# Mutating a minibinder against glutamate–tRNA ligase

The target is glutamate–tRNA ligase from Alphaproteobacteria, possibly a single domain of it.

Target sequence: MTPVIEDAAFAAAALELLPETIDADAWSAWTSAVKDKTGAKGKGLFMPLRLILTGQAHGPDMAAMIPLIGRERMIQRLKGETA

Starting binder: SKHIEVLKDLLMVIQSYKNMPVKIEEVADDLIDDLEEAAEDPEVKDLAEFLIKIVKDALKETKKKGGSVKDLVKSLKKKVQPVLDYYEWLYQ

Predicted structure:
């Protein structure tokens, strides 16, 4: 999967804040941290992360998906690397 | 259609707030801001304004019962899904 990154600074901030453990609570904790750091909110917060991690604007709930994607692939996609 | 995309985006954002440690008023404000931006496009302006009313009504209902973000999210999904179903039927 090739990630879609429209804002490299946002992706870098999101990577910096990525939790060490990608469990069932990681999506809400991570997105809350990214919101606090960047000031992004609503669609402007969640859609860029979905596009980076899945390459698609719609799909299953991200909270359920990111444990299946796994931390290592998430890191690679947040860096803009095909994974 | 642009209508379907507005509705799908809204439902995705609603679901993404479900477990976030924020106040219900902040969630509603963020959703209304997204919808006000959508309302700048004349094609979906009427839909966006209708959805803003849904968000305000759901917030008011949730506040009355002392509900949480999870309660607000449940209320919003219940109100918005039929609107999406209508547009999907219309544009099939």
């Amino acid at each position: 999967m090739t990630p879609v990154i429209e804002d490299a600074a946002f992706a870098a901030a999101a990577l910096e804040l990525l939790p060490e453990t990608i469990d069932a609570d990681a999506w809400s904790a991570w997105t809350s941290a990214v919101k606090d750091k960047t000031g992004a909110k609503g669609k402007g917060l969640f859609m860029p992360l979905r596009l980076i991690l899945t390459g698609q604007a719609h799909g299953p709930d991200m909270a359920a998906m990111i444990p299946l994607i796994g931390r290592e692939r998430m890191i690679q996609r947040l860096k803009g690397e095909t994974a | 259609s642009k209508h379907i995309e507005v509705l799908k985006d809204l439902l995705m954002v609603i679901q993404s707030y479900k477990n976030m440690p924020v106040k219900i008023e902040e969630v509603a404000d963020d959703l209304i801001d997204d919808l006000e931006e959508a309302a700048e496009d004349p094609e979906v302006k009427d839909l966006a304004e209708f959805l803003i009313k849904i968000v305000k009504d759901a917030l008011k209902e949730t506040k009355k019962k002392g509900g949480s973000v999870k309660d607000l999210v449940k209320s919003l999904k219940k109100k918005v899904q039929p609107v999406l179903d209508y547009y999907e039927w219309l544009y099939q």

All structures here, and every gain or loss in binding, are computed rather than measured.

1. Do L7A, I24V and E88Q together raise, lower or preserve binding? Leu7, Ile24 and Glu88, in the binder's first, second and fourth helices, have no steady contact with the target. Predicted binding falls, so the starting design remains the current lead. The replacements make no lasting contact either. Trimming two hydrophobic side chains may loosen the binder's own packing, but the interface offers no explanation.

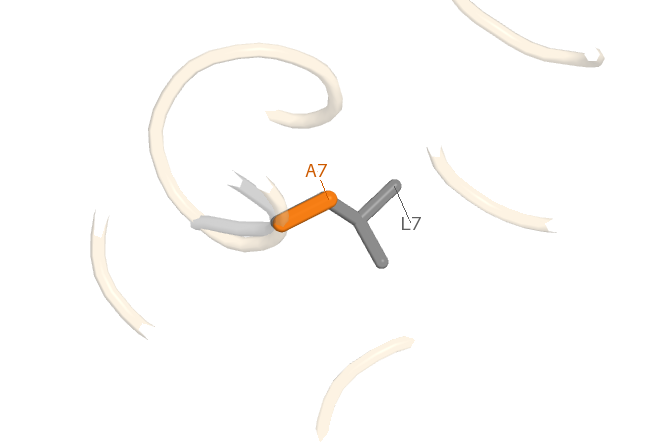
L7A, with no target residue near enough to draw; close-ups show old side chains in gray, new ones in orange and target residues in blue. Here and below, any dashes link polar atoms that lie close in one sampled model; the description keeps to bonds found in a majority of the models.

2. Does W89K give better affinity than the current lead? Trp89 sits in the binder's fourth helix and makes no regular contact with the target. Yes, predicted affinity improves, and this mutant becomes the current lead. Lys89 also stays off the target, so any benefit from replacing a bulky aromatic ring with a charged chain is presumably indirect.

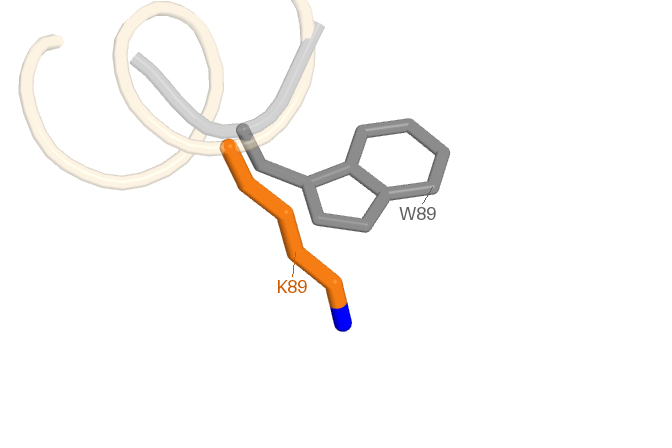
W89K, with no target residue within drawing range.

3. Should V13A be a priority to make? Val13, in the binder's first helix, nestles against the target's Gly42, Lys43 and Phe46. No, predicted binding drops sharply, and the lead stands. The mutant has no reliable bound arrangement. Valine's branched side chain probably fills the space beside the glycine and the aromatic ring, which alanine's lone methyl cannot do.

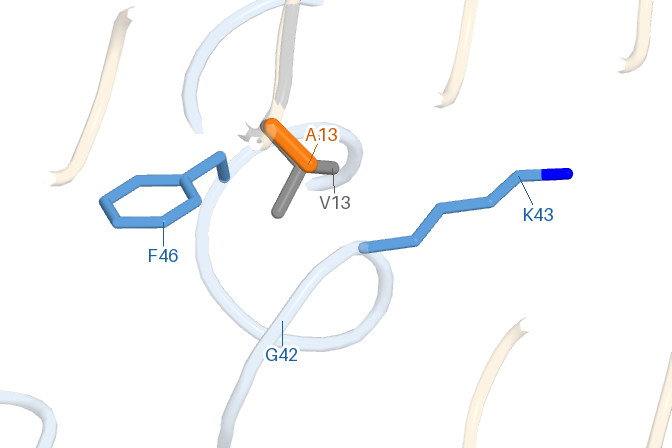
V13A overlaid on the earlier design's pose, beside target Gly42, Lys43 and Phe46.

4. Would skipping E5W, Q15R, V22I and D34N mean missing a better binder? In the first helix, Glu5 hydrogen-bonds to target His58 and Gln15 rests against target Asp61. Val22, in a loop, grazes target Lys35, while Asp34, in the second helix, lies against target Gly42 and Lys43 and hydrogen-bonds to the latter's backbone. No, this mutant is predicted to bind far worse. Its placement is uncertain. Removing two acids and adding an arginine may suit this lysine-rich site poorly, though no single mutation can be blamed.

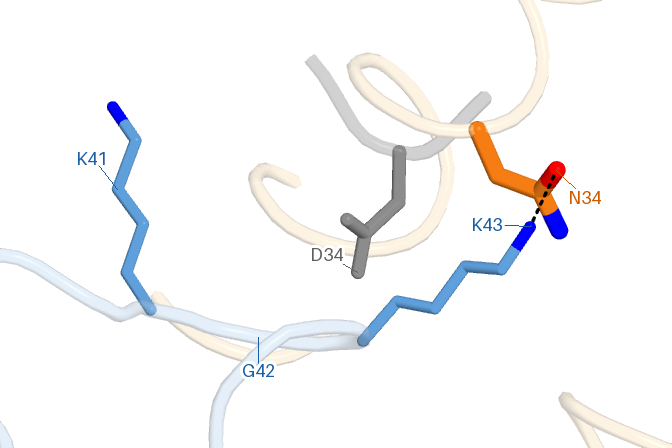
D34N with the target's Lys41, Gly42 and Lys43.

5. How would Y17H, M20L and D34Y change engagement with the target? The binder's Tyr17, in the first helix, lies against target Gly42 and Phe46 and hydrogen-bonds to the Gly42 backbone. Met20, in the following loop, touches target Thr31, Ser32 and Phe46, and Asp34 holds the Lys43 backbone. Modelled engagement weakens greatly. His17 keeps only Phe46, Leu20 trades Thr31 for Ser28, and Tyr34 merely leans on Lys43. The binder's Asp30 gains contact with Gly42 but loses its salt bridge to target Lys35, and its Pro21 leaves Ser32. Losing the backbone hydrogen bonds probably accounts for part of the cost.

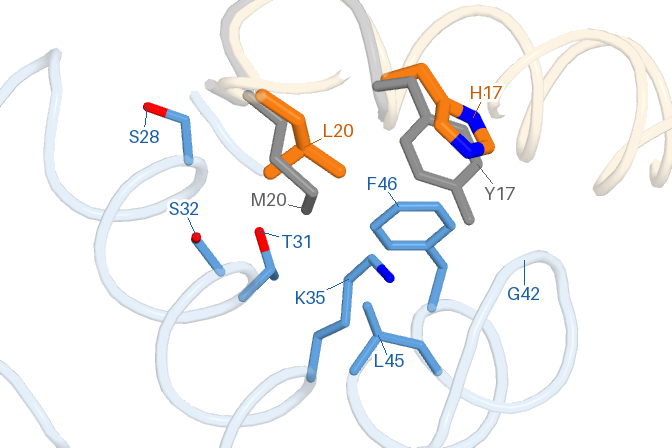
M20L and Y17H among target residues including Ser28, Thr31, Ser32, Gly42 and Phe46.

6. Is binding increased, decreased or unchanged by Q15K, M20H, D30W and D33E? Gln15 touches target Asp61, and Met20 covers the patch around target Thr31. In the binder's second helix, Asp30 forms a salt bridge with target Lys35, and Asp33 with target Lys41. The prediction is a decrease. His20 adds a hydrogen bond to Thr31 and Glu33 keeps its salt bridge, but Lys15 only brushes Asp61. Trp30 lies against both lysines without pairing with their charges, and the binder's Glu26 also loses its bridge to Lys35. Leaving that lysine without acidic partners plausibly outweighs the new bond.

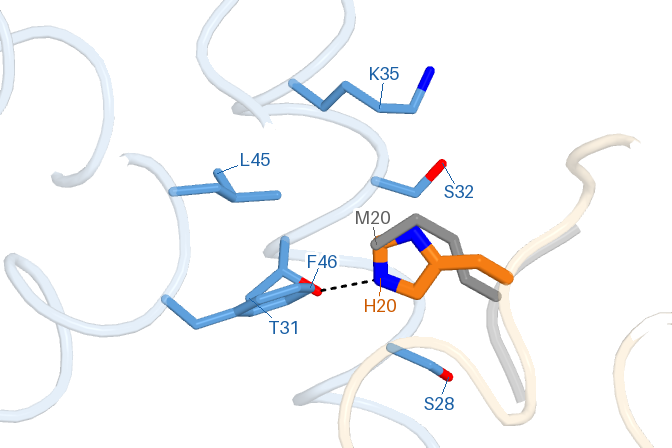
M20H with target Ser28, Thr31, Ser32, Lys35, Leu45 and Phe46.

7. Do E5K, Q15P, Y17L and D33S improve on the lead's affinity? The original residues meet the target at His58, Asp61, Gly42 and Phe46, and Lys41, respectively. No, computed affinity is much poorer. No trustworthy complex emerges, so the causes are conjecture. Leucine lacks tyrosine's hydroxyl, serine cannot form a salt bridge, and proline may disturb the helix at position 15.

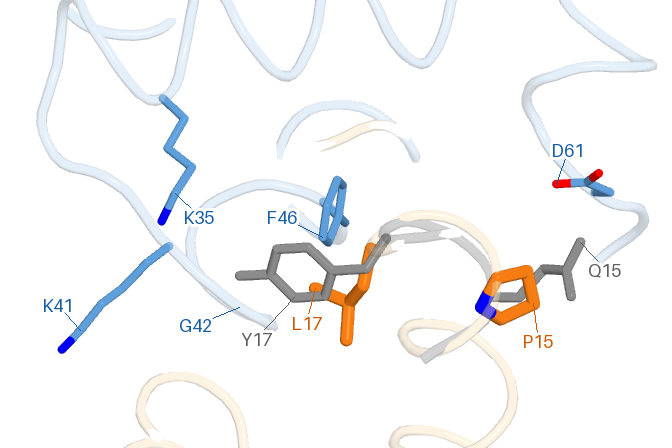
Y17L and Q15P superimposed on the earlier pose, near target residues including Gly42, Phe46 and Asp61.

8. Do S16G, K18R and K65A deserve priority? The binder's Ser16 touches target Phe46, while Lys18 in the first helix and Lys65 in the third have no steady target contact. Yes, binding is predicted to rise, and all three mutations join the current lead. Gly16 only skims target Trp27 and Phe46, and Arg18 and Ala65 stay clear. The binder's Met12 now reaches target Arg50, while Pro21 slips off Ser32. Removing the serine side chain may let the helix settle closer, but its share of the gain is unknown.

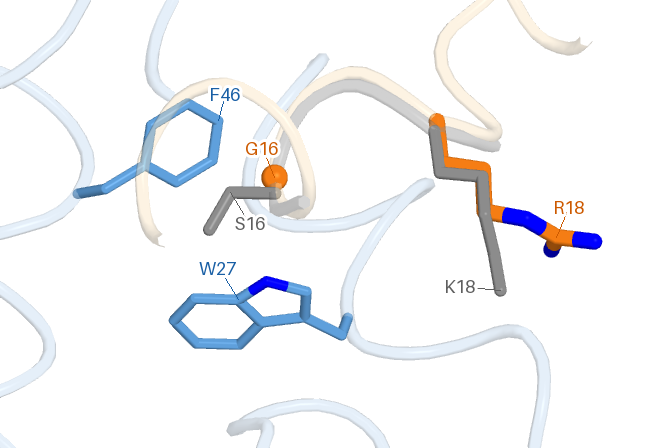
S16G and K18R with the target's Trp27 and Phe46.

9. Would dropping K8R, Q15K and D34S cost us a better binder? The binder's Lys8 rests on target His58, Gln15 on Asp61, and Asp34 on Gly42 and Lys43. No, predicted binding declines, and the lead is kept. Lys15 gains a salt bridge to Asp61, Tyr17 picks up target Lys35, and Ser34 preserves the hydrogen bond to the Lys43 backbone. However, Ser34 gives up aspartate's packing and charge, and Arg8 hardly reaches His58. Those losses seem to matter more than the added contacts.

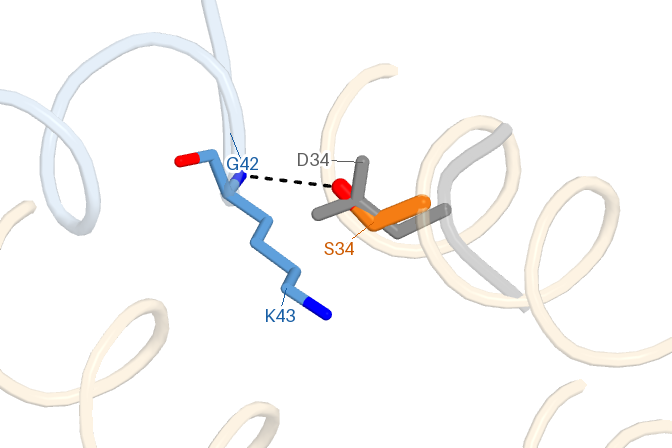
D34S beside the target's Gly42 and Lys43.

10. What does D9A do to engagement? Asp9, in the binder's first helix, lies against target Lys43 and forms a salt bridge with it. Engagement is predicted to weaken. Ala9 still touches the lysine but cannot pair with its charge. With only one mutation involved, this is good evidence that the acidic group contributes.

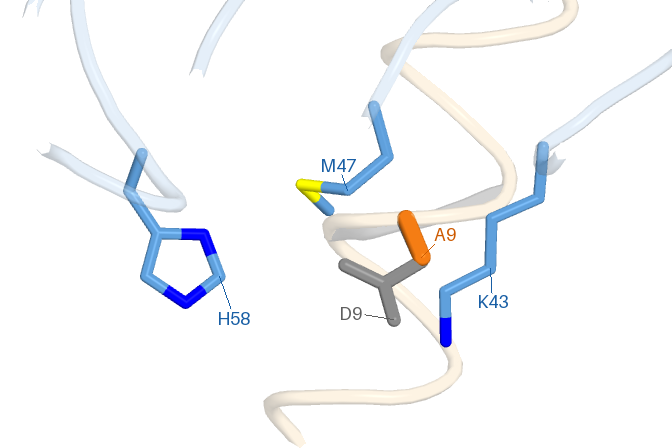
D9A with target Lys43, Met47 and His58.

11. Do M12Y, M20V and D30R strengthen binding, weaken it or leave it alone? The binder's Met12 spreads across target Phe46, Met47 and Arg50, Met20 reaches Phe46 from the loop, and Asp30 pairs with target Lys35. Predicted binding weakens severely. The model cannot place the mutant with confidence. A rigid tyrosine and a short valine may fit poorly where flexible methionines did, and arginine would put positive charge beside target Lys35 and Lys41.

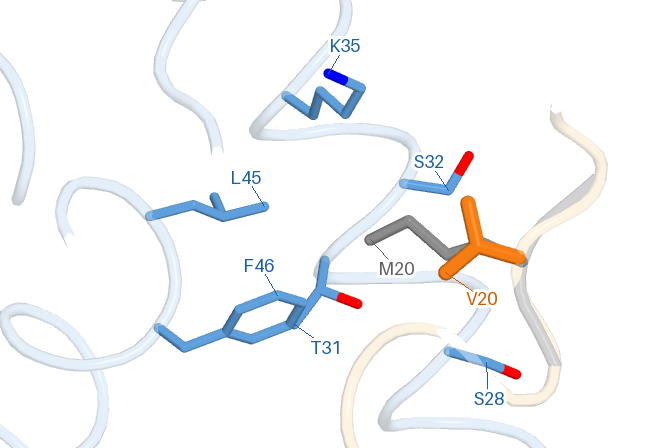
M20V laid over the earlier pose, near target residues including Thr31, Ser32 and Phe46.

12. Is affinity higher with E5Q, D9F, Y17F and E26K? Glu5 and Tyr17 hydrogen-bond to target His58 and Gly42, while Asp9 and Glu26 pair with target Lys43 and Lys35. No, it is expected to be far lower. There is no dependable structure to inspect. Losing the acid at position 9 already hurts on its own, and reversing a charge and removing Tyr17's hydroxyl could add to the damage.

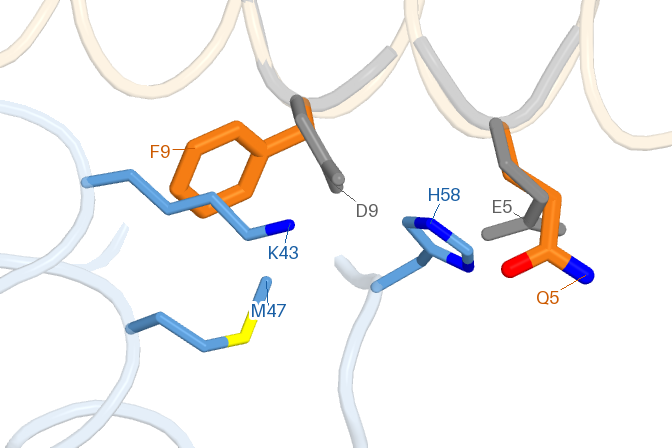
D9F and E5Q placed on the earlier pose, with target Lys43, Met47 and His58.

13. Should E5P, Y17I, D33T and D34N go to the front of the queue? Glu5 bonds to target His58, and Tyr17, Asp33 and Asp34 grip the target's Lys41–Lys43 stretch. No, computed binding falls steeply. The bound position is again unresolved. Changing so many partners of one short stretch probably undoes the grip, though their separate effects are unknown.

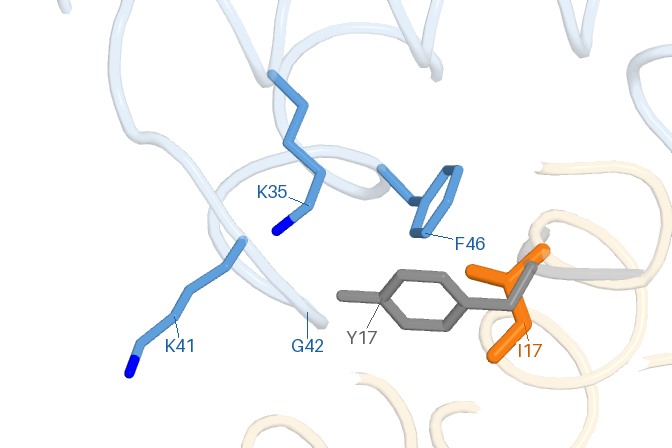
Y17I overlaid on the earlier pose, with target Lys35, Lys41, Gly42 and Phe46.

14. Would leaving out Y17G, E26N and D30N sacrifice a better binder? Tyr17 covers target Gly42 and Phe46, and the binder's Glu26 and Asp30 both pair with target Lys35. No, the prediction is much weaker binding. No convincing complex forms in the model. Glycine removes the whole aromatic side chain and the asparagines are uncharged, so packing and electrostatic attraction probably suffer together.

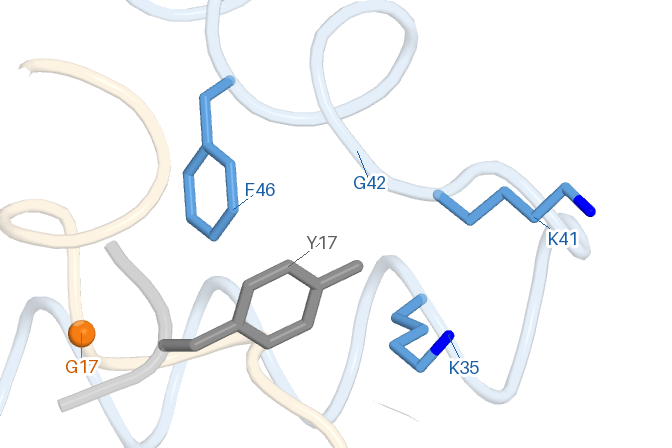
Y17G set on the earlier pose, beside target Lys35, Lys41, Gly42 and Phe46.

15. How do L7P, K8Q, V22I and A58V affect engagement? The binder's Lys8 touches target His58 and Val22 grazes target Lys35. Leu7 and the binder's own Ala58, in its third helix, make no steady contact. Predicted engagement strengthens, making this mutant the current lead. Gln8 both touches His58 and hydrogen-bonds to it, while Glu5 loses its bond to that histidine and Met12 leaves Arg50. Ile22 still only skims Lys35, and Pro7 and Val58 stay off the target. A neutral amide may suit the histidine better than lysine does, but the credit belongs to the set.

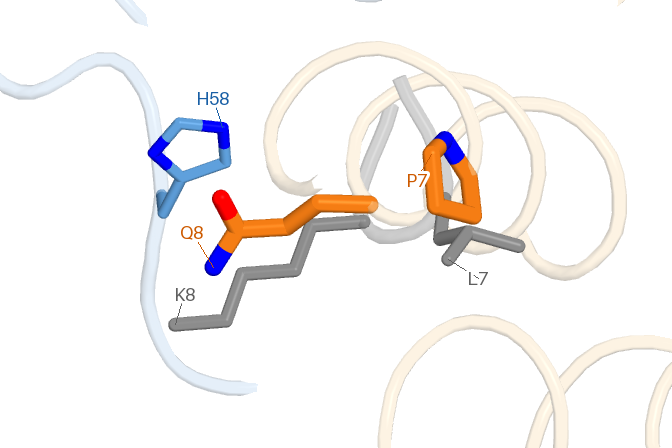
K8Q and L7P with the target's His58.

16. Does binding go up, go down or hold with E26Q, D33E and D34Y? These second-helix acids engage target Lys35, Lys41, and Gly42 and Lys43, respectively. It is predicted to go down, so the lead stands. Glu33 keeps its salt bridge, and the binder's Arg18 gains one with target Asp61. But Gln26 loses contact, Asp30's bridge to Lys35 breaks, and Tyr34 touches Lys43 without bonding to its backbone. As in mutant 5, disrupted polar contacts are the likely cost.

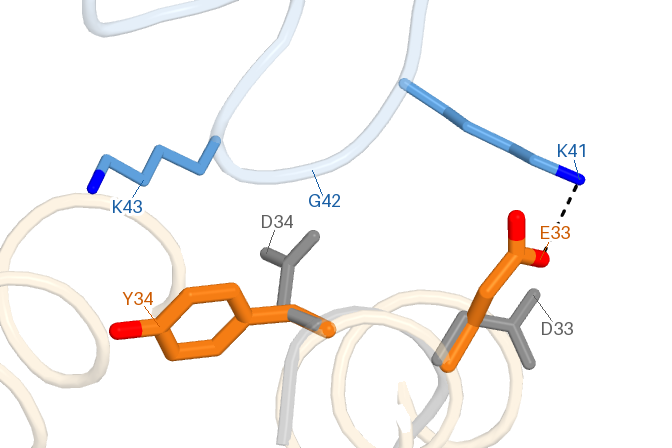
D34Y and D33E with target Lys41, Gly42 and Lys43.

The best design overall is mutant 15, which carries L7P, K8Q, S16G, K18R, V22I, A58V, K65A and W89K. It has a confidently modelled interface and is predicted to bind far better than the starting design.

Final binder: SKHIEVPQDLLMVIQGYRNMPIKIEEVADDLIDDLEEAAEDPEVKDLAEFLIKIVKDVLKETKKAGGSVKDLVKSLKKKVQPVLDYYEKLYQ

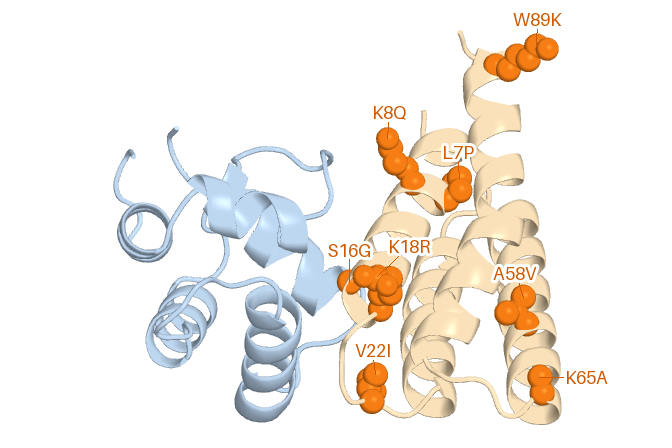
The final complex, with the target in pale blue, the binder in pale orange and side chains that differ from the start as orange spheres.

For this target, the predictions favor a hydrophobic center bordered by acids. The binder's Met12, Val13, Tyr17 and Met20 surround target Phe46, with flexible chains at 12 and 20, more bulk than alanine at 13, and a tyrosine at 17 that also bonds to the Gly42 backbone. Asp9 pairs with target Lys43, Glu26 and Asp30 with Lys35, and Asp33 with Lys41, while Asp34 holds the Lys43 backbone. Glutamine at 8 and glycine at 16 appear welcome, though each arrived with other mutations.

The predictions argue against shrinking Val13, replacing Tyr17, and neutralizing or reversing the acids that face the lysines. Only Val13 and Asp9 were tested singly among these, so the rest is inferred from combinations. Mutants that add a salt bridge to target Asp61 while giving up established contacts still lose ground in the models.